# Fitting a minibinder to a helix-turn-helix protein

How can a small helical binder satisfy a surface that is charged in some places and greasy in others? This site, on a helix-turn-helix protein from Serinibacter salmoneus, sets arginines and glutamines alongside leucines, a tryptophan and acidic residues. Any polar group buried there needs a partner to replace the water it loses.

Target sequence: MSVDMDRMTGAELRARRHRLGVQGPWMADRLGVRQDTYRRWESGRDPIPVRVRDEVAAVEDITDQWVETVREWIEDTGQSAPWDPLPHAQPDMVAQPQWWLQVVLRAIED

Starting binder, 64 residues: NNFFDFSDFSEEDRRDYLEQLLDSIDIALRIYARKIARSGSEDIFKEFYEFLEYAAKLLEAALQ

The predicted pose of the binder on its target:
Amino acid sequence: MSVDMDRMTGAELRARRHRLGVQGPWMADRLGVRQDTYRRWESGRDPIPVRVRDEVAAVEDITDQWVETVREWIEDTGQSAPWDPLPHAQPDMVAQPQWWLQVVLRAIED
Amino acid sequence: NNFFDFSDFSEEDRRDYLEQLLDSIDIALRIYARKIARSGSEDIFKEFYEFLEYAAKLLEAALQ
């Protein structure tokens, strides 16, 4: 049983979106597809284009930068985790209900 | 801040949101379990852990 290792599985796409704390409609828009197309990808009903792996990685790279920023903020200030978003945190992503929560959780995970 | 206005959510999107929140709580449970193990018996870490377990139980029930 061979699979194309360059393509994400629907389960992988969903898991990575959940780790980012963003909703399906937001991710669909970010990837330039209709919501129903995106849902078919996550459910495994349709194959995911190869390009999507890099596009998701780009969102993860932005998120990783904020994880490091929060780690530095905690170290510099000596305060507990900044459960409220820091100034100028990605406005479009801060609007996603759980994105900042995921940033903080990763930053305090040792 | 775990509660969000669902007025614009479909049932599928609401379920997805609650599953995502449960995943976040599972991560937090692992983090606080490690903090308890490292720091010994700090009551505040144990209280947060117990709260997170209770929250996870409620979410699991809501997803049944």

All structures here are computer models, and the effects on binding are predicted from them, not measured. Each step makes several changes to the current lead, the best design so far, and is compared with it. Residues belong to the binder unless marked as the target's.

## The central face and its flanks

Q: Step 1 makes S24I and E47S. S24, in helix 1, hydrogen-bonds to target Q98 and Q102 and touches target L101; E47, in helix 2, has no lasting contact. Is predicted binding enhanced?

A: Yes, greatly, and this variant becomes the current lead. I24 packs against the same three residues, while S47 makes a backbone hydrogen bond to target W83. A28 and K35 also gain contacts, with target L105 and I108. Covering this surface with hydrocarbon may be worth more than serine's hydrogen bonds, though either change could be responsible.

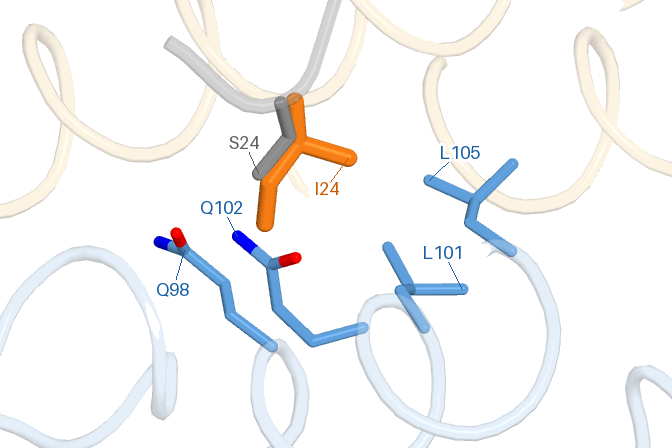
S24I beside target Q98, L101, Q102 and L105, with the old side chain gray, the new one orange and the target's residues blue. In every panel, a dashed line is a polar contact in that particular model; a bond that most other predictions lack is treated as absent in the text.

Q: Step 2 makes F9K and L58M. F9, in the opening loop, rests on target Q23; L58, in helix 2, rests on target P97 and L101. Would this variant be expected to outcompete the current lead?

A: Plausibly not; they look evenly matched, and the lead stays. K9 leaves the target, and D13 loses its salt bridge to target R39. M58 keeps both of leucine's partners, suggesting that another nonpolar chain of similar size fits there.

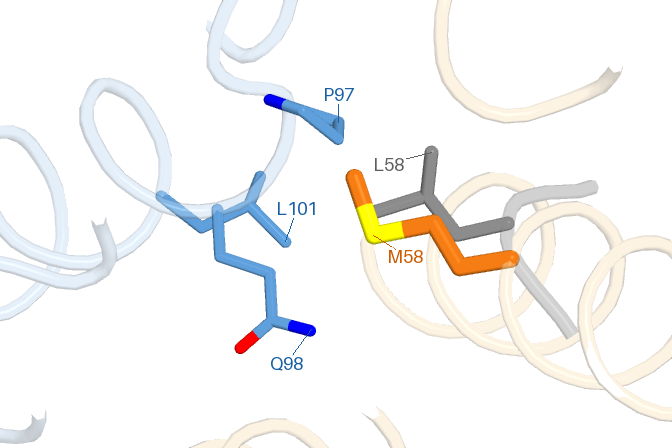
L58M with target P97, Q98 and L101.

Q: Step 3 involves L21, which meets target Q98; K35, which holds target I108 and pairs with target D110; and L58, on target P97 and L101. Briefly, what do L21E, K35Q and L58K do to predicted binding?

A: They impair it severely. The binder docks differently, with E21 engaging target R14, R17 and H18, and neither Q35 nor K58 in steady contact. Putting charges at two nonpolar positions while removing a salt bridge probably undermines the earlier arrangement.

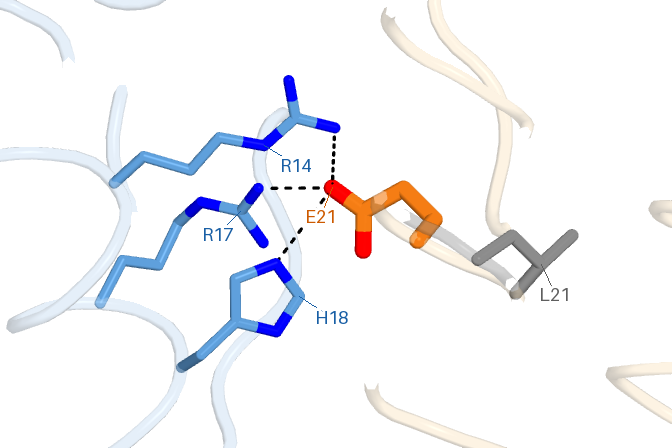
L21E with target R14, R17 and H18, the old binder laid onto the new pose.

## Around the target's R14 and H18

Q: Suppose step 4 introduces E19L and D23S in helix 1. E19 forms a salt bridge with target R14, and D23 grazes target H18. What happens to predicted binding?

A: It decreases sharply. Neither new residue holds the target, and the contacts of F4 with target P97 and S47 with target W83 disappear. Removing two acids beside a basic patch may weaken the attraction, but the lost salt bridge need not be the cause.

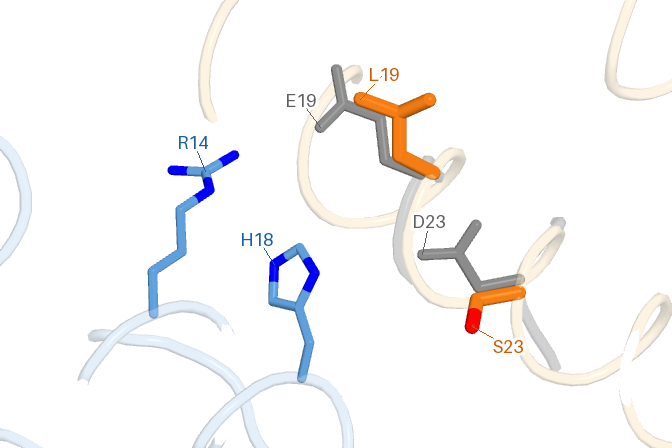
E19L and D23S near target R14 and H18.

Q: Step 5 makes Q20W and E50A. Q20 lies against target H18 and hydrogen-bonds to target Q23 and the backbone of target V22; E50 brushes target S80, A81 and W83. Is this variant predicted to bind worse?

A: Yes, much worse. W20 spreads across target H18, G21, Q98, L101 and Q102, but Y17, L21 and I24 each lose an interaction with target Q98. The large ring may displace its neighbours, although E50A, still only brushing target W83, could contribute.

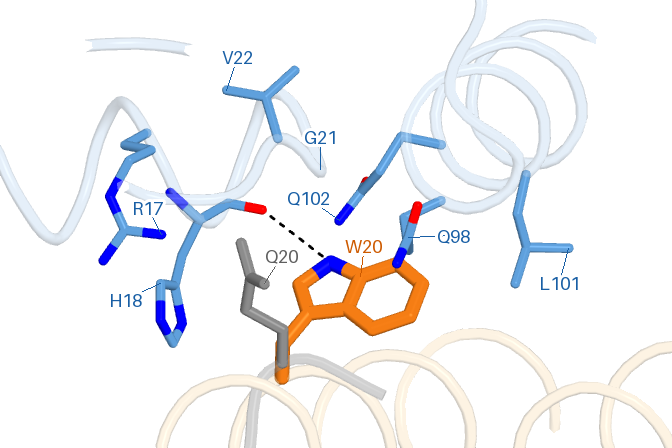
Q20W among target R17, H18, G21, V22, Q98, L101 and Q102.

Q: Step 6 makes E19R, Q20L and L21F, replacing E19's salt bridge to target R14, Q20's contacts with target H18, V22 and Q23, and L21 on target Q98. Which direction does predicted binding move?

A: Nowhere; it stays about flat, so the lead is kept. R19 puts a like charge near target R14, L20 packs on target H18 and Q98, and F21 stays on target Q98. Nonpolar packing may offset the repulsion, or the salt bridge may matter less than step 4 suggests.

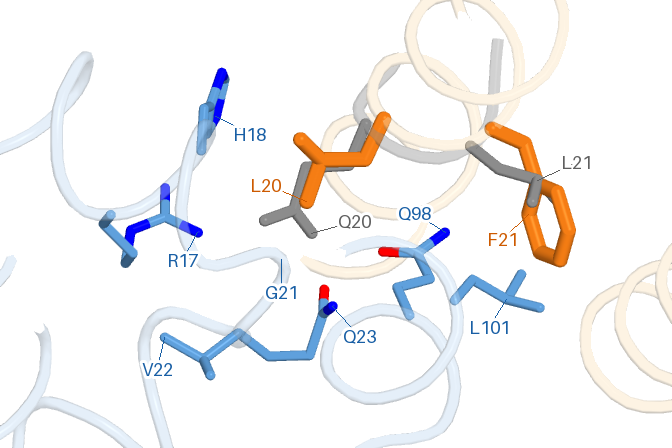
Q20L and L21F with target R17, H18, G21, V22, Q23, Q98 and L101.

## The leucine patch and the loops

Q: Step 7 makes I27V, A28T and Y54F. I27 grazes target L105, A28 packs against it, and Y54 lies on target L101. Is binding enhanced in the model?

A: No, it is diminished. V27 packs on target L105 and F54 stays on target L101, while T28 meets target W83 instead of target L105. Threonine's branched, polar side chain may fit poorly where alanine sat, but the contacts single out no cause.

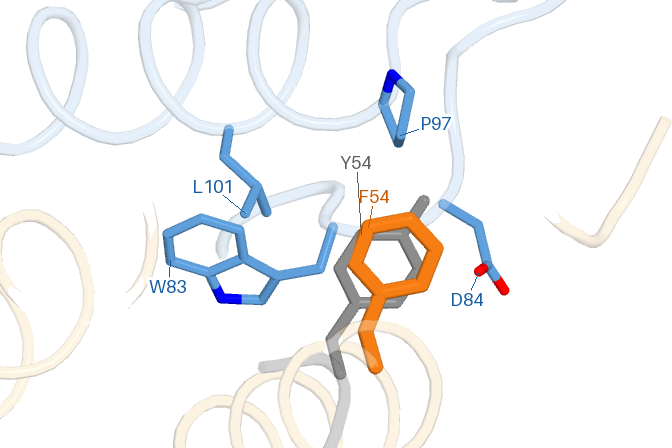
Y54F with target W83, D84, P97 and L101.

Q: Step 8 makes F4M and I27H. F4, in the opening loop, covers target P97, and I27 only just reaches target L105. Would this variant be expected to beat the current lead?

A: Plausibly not; it is about a tie, and the lead stays. M4 still covers target P97, and H27 hydrogen-bonds to target E109. Position 4 seems not to need a ring, and position 27 seems peripheral enough to accept a polar group.

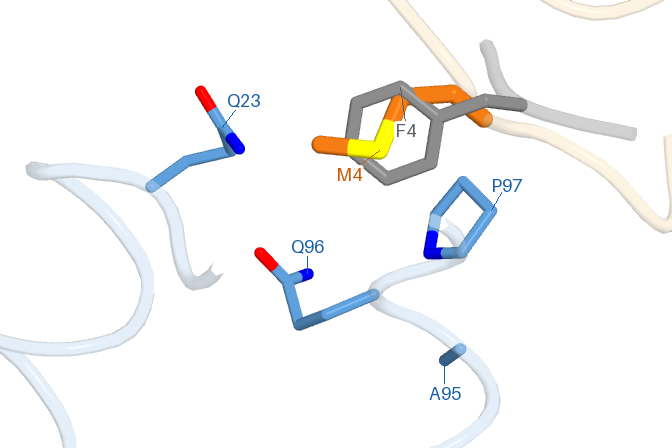
F4M with target Q23, A95, Q96 and P97.

## Along the two helices

Q: In step 9, N1 has no lasting contact, Q20 meets target H18, V22 and Q23, and L58 sits on target P97 and L101. Briefly, what do N1S, Q20I and L58M do to predicted binding?

A: They improve it, and this variant becomes the current lead. I20 gives up glutamine's hydrogen bonds and packs between target H18 and Q98. I27 settles onto target L105, and Y54 onto target W83. S1 stays clear of the target and M58 keeps the same partners, so a compact nonpolar residue at 20 is the likeliest explanation, though it is not tested alone.

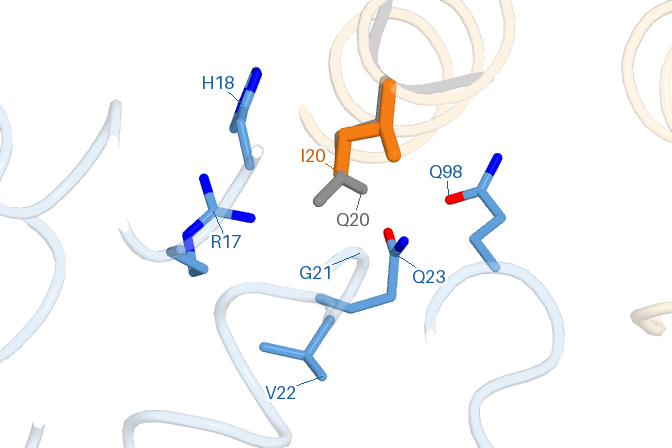
Q20I with target R17, H18, G21, V22, Q23 and Q98.

Q: Suppose step 10 introduces I27T and D43E. I27 now packs on target L105, while D43, in helix 2, has no steady partner on the target. What happens to predicted binding?

A: It stays roughly put, as does the lead. T27 still reaches target L105 and E43 remains out of contact, though K35 loses its salt bridge to target D110. Threonine is branched like isoleucine, which may suffice at this apparently tolerant position.

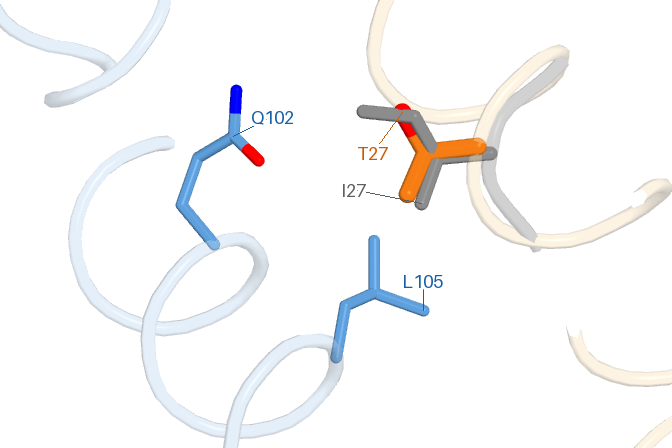
I27T beside target Q102 and L105.

Q: Step 11 makes R34K and A55V. R34 skims target E109 and D110, and A55 makes no steady contact. Is this variant predicted to bind worse?

A: No, about equally, and the lead is unchanged. K34 has no lasting contact, and V55 only grazes target L101. These conservative changes probably lie too far toward the margins to matter.

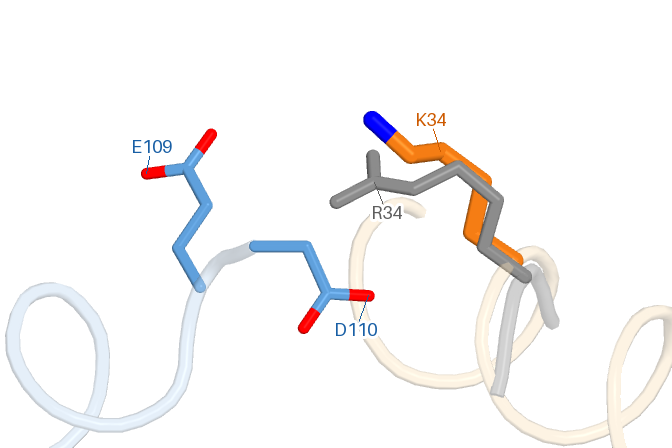
R34K near target E109 and D110.

Q: Step 12 makes D13Y, I20K and R38T. D13 brushes target Q23, P25 and R39; I20 packs on target H18 and Q98; R38 pairs with target D110. Which direction does predicted binding move?

A: Steeply downward. The model finds no reliable placement for the binder, so new contacts cannot be read. Lysine at 20 would bring positive charge near the target's arginines, and threonine at 38 cannot form a salt bridge. Either might contribute, as might losing the acid at 13.

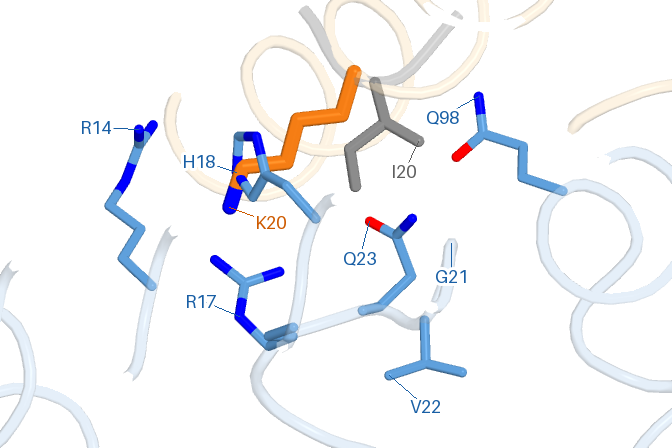
I20K laid onto the earlier design's pose, with target R14, R17, H18, G21, V22, Q23 and Q98.

## The target's W83 and the basic patch

Q: Step 13 makes F9P, I20M and F51W. F9 grazes target Q23, I20 lies between target H18 and Q98, and F51 packs on target W83. Is predicted binding enhanced?

A: No, it is diminished. P9 has no steady contact, M20 extends its reach to target G21, V22 and Q23, and W51 stays on target W83. However, R38 loses its bridge to target D110, and S47 its hydrogen bond to target W83. The bulkier W51 or more flexible M20 may disturb the fit.

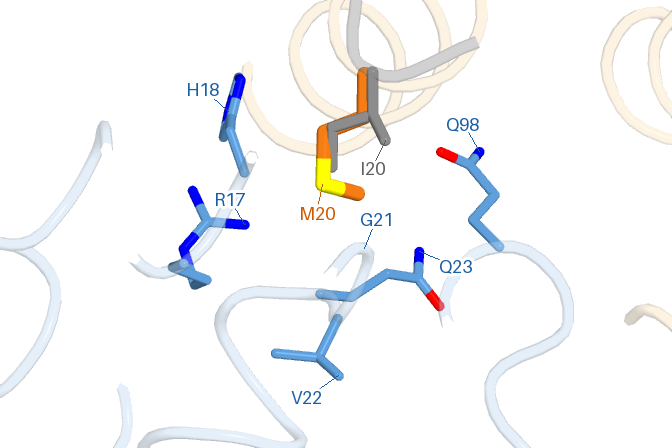
I20M with target R17, H18, G21, V22, Q23 and Q98.

Q: Step 14 makes A28V, Y32W and E50D. A28 sits on target L105, Y32 packs on target W83 and I108, and E50 skims target S80 and W83. Would this variant be expected to outcompete the current lead?

A: No, plausibly it would lose by a wide margin. V28 keeps target L105 and D50 still skims target W83, but W32 loses both of tyrosine's partners. Enlarging two residues a helical turn apart may leave the ring no room to pack.

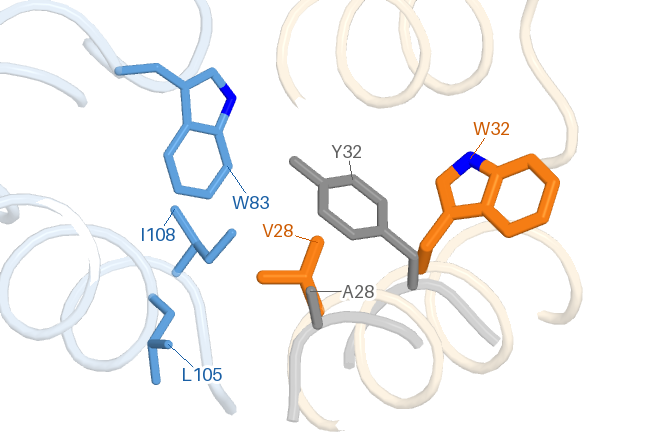
A28V and Y32W with target W83, L105 and I108.

Q: In step 15, D16 forms salt bridges with target R14 and R17 and a hydrogen bond with target H18, while F51 rests on target W83. Briefly, what do D16W and F51W do to predicted binding?

A: They impair it severely, and no trustworthy docking emerges. Tryptophan cannot replace a small carboxylate held between arginines. Since the F51W variant in step 13 still docks, D16W is the stronger suspect.

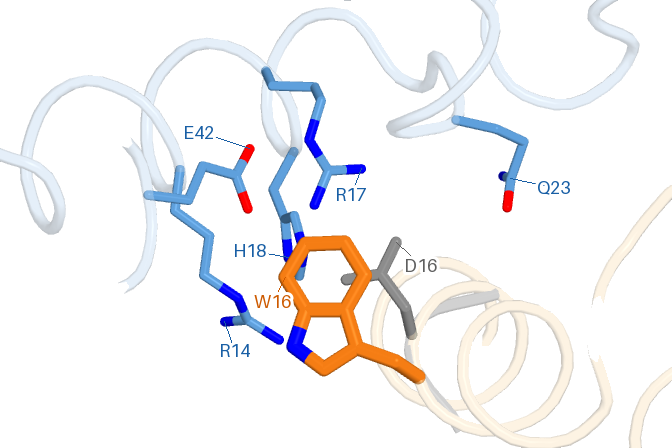
D16W laid onto the earlier design's pose, with target R14, R17, H18, Q23 and E42.

Q: Suppose step 16 introduces Y17R, E50K and F51V. Y17 packs on target Q23 and Q98, with a backbone hydrogen bond to the latter; E50 skims target S80 and W83; F51 lies on target W83. What happens to predicted binding?

A: It decreases sharply. The binder's R17 keeps target Q23 and the hydrogen bond but no longer packs on target Q98. K50 and V51 touch target W83, while Y32 and S47 let go of it. Losing two aromatic rings and adding positive charge probably loosens both regions.

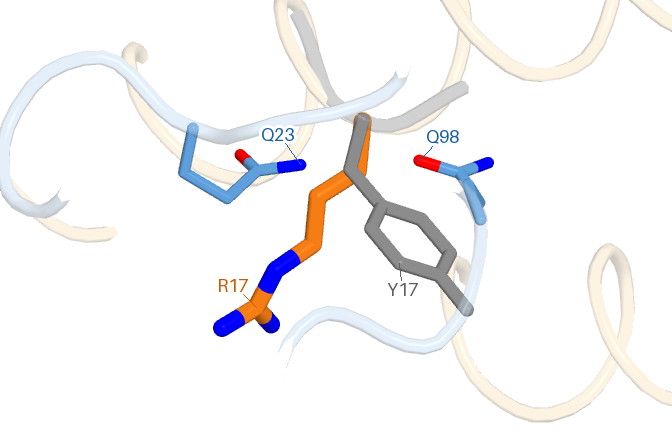
Y17R with target Q23 and Q98.

## The whole interface

The best design comes from step 9 and carries N1S, Q20I, S24I, E47S and L58M. Its interface is modelled with confidence, and it is predicted to bind far better than the start.

Final binder: SNFFDFSDFSEEDRRDYLEILLDIIDIALRIYARKIARSGSEDIFKSFYEFLEYAAKMLEAALQ

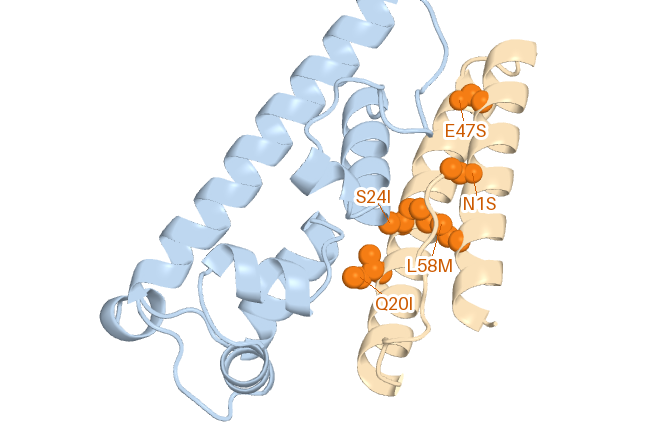
The final complex, with the target pale blue, the binder pale orange and side chains that differ from the start as orange spheres.

Because changes always come in groups, each position's preference is an inference. The predictions favor a nonpolar centre: isoleucine at 20 between target H18 and Q98, and isoleucine at 24 across target Q98, L101, Q102 and L105. A small A28 and a nonpolar I31 extend this face, with leucine or methionine at 58 over target P97 and L101.

Around that centre, they favor keeping aromatic Y17 on target Q23 and Q98, and Y32, F51 and Y54 around target W83, where S47 adds a backbone hydrogen bond. Complementary charges flank the face: D16, and less certainly E19, at the target's arginines, and K35 and R38 at target D110. Positions 4, 27 and 34 look more forgiving.

The predictions disfavor variants with tryptophan at 16, 20, 32 or 51, larger residues at 28, or charges at 20, 21 or 58. Every variant that replaces E50 also fares badly, though its light contacts do not explain why. Overall, the models favor snug packing and matched charges over extra bulk.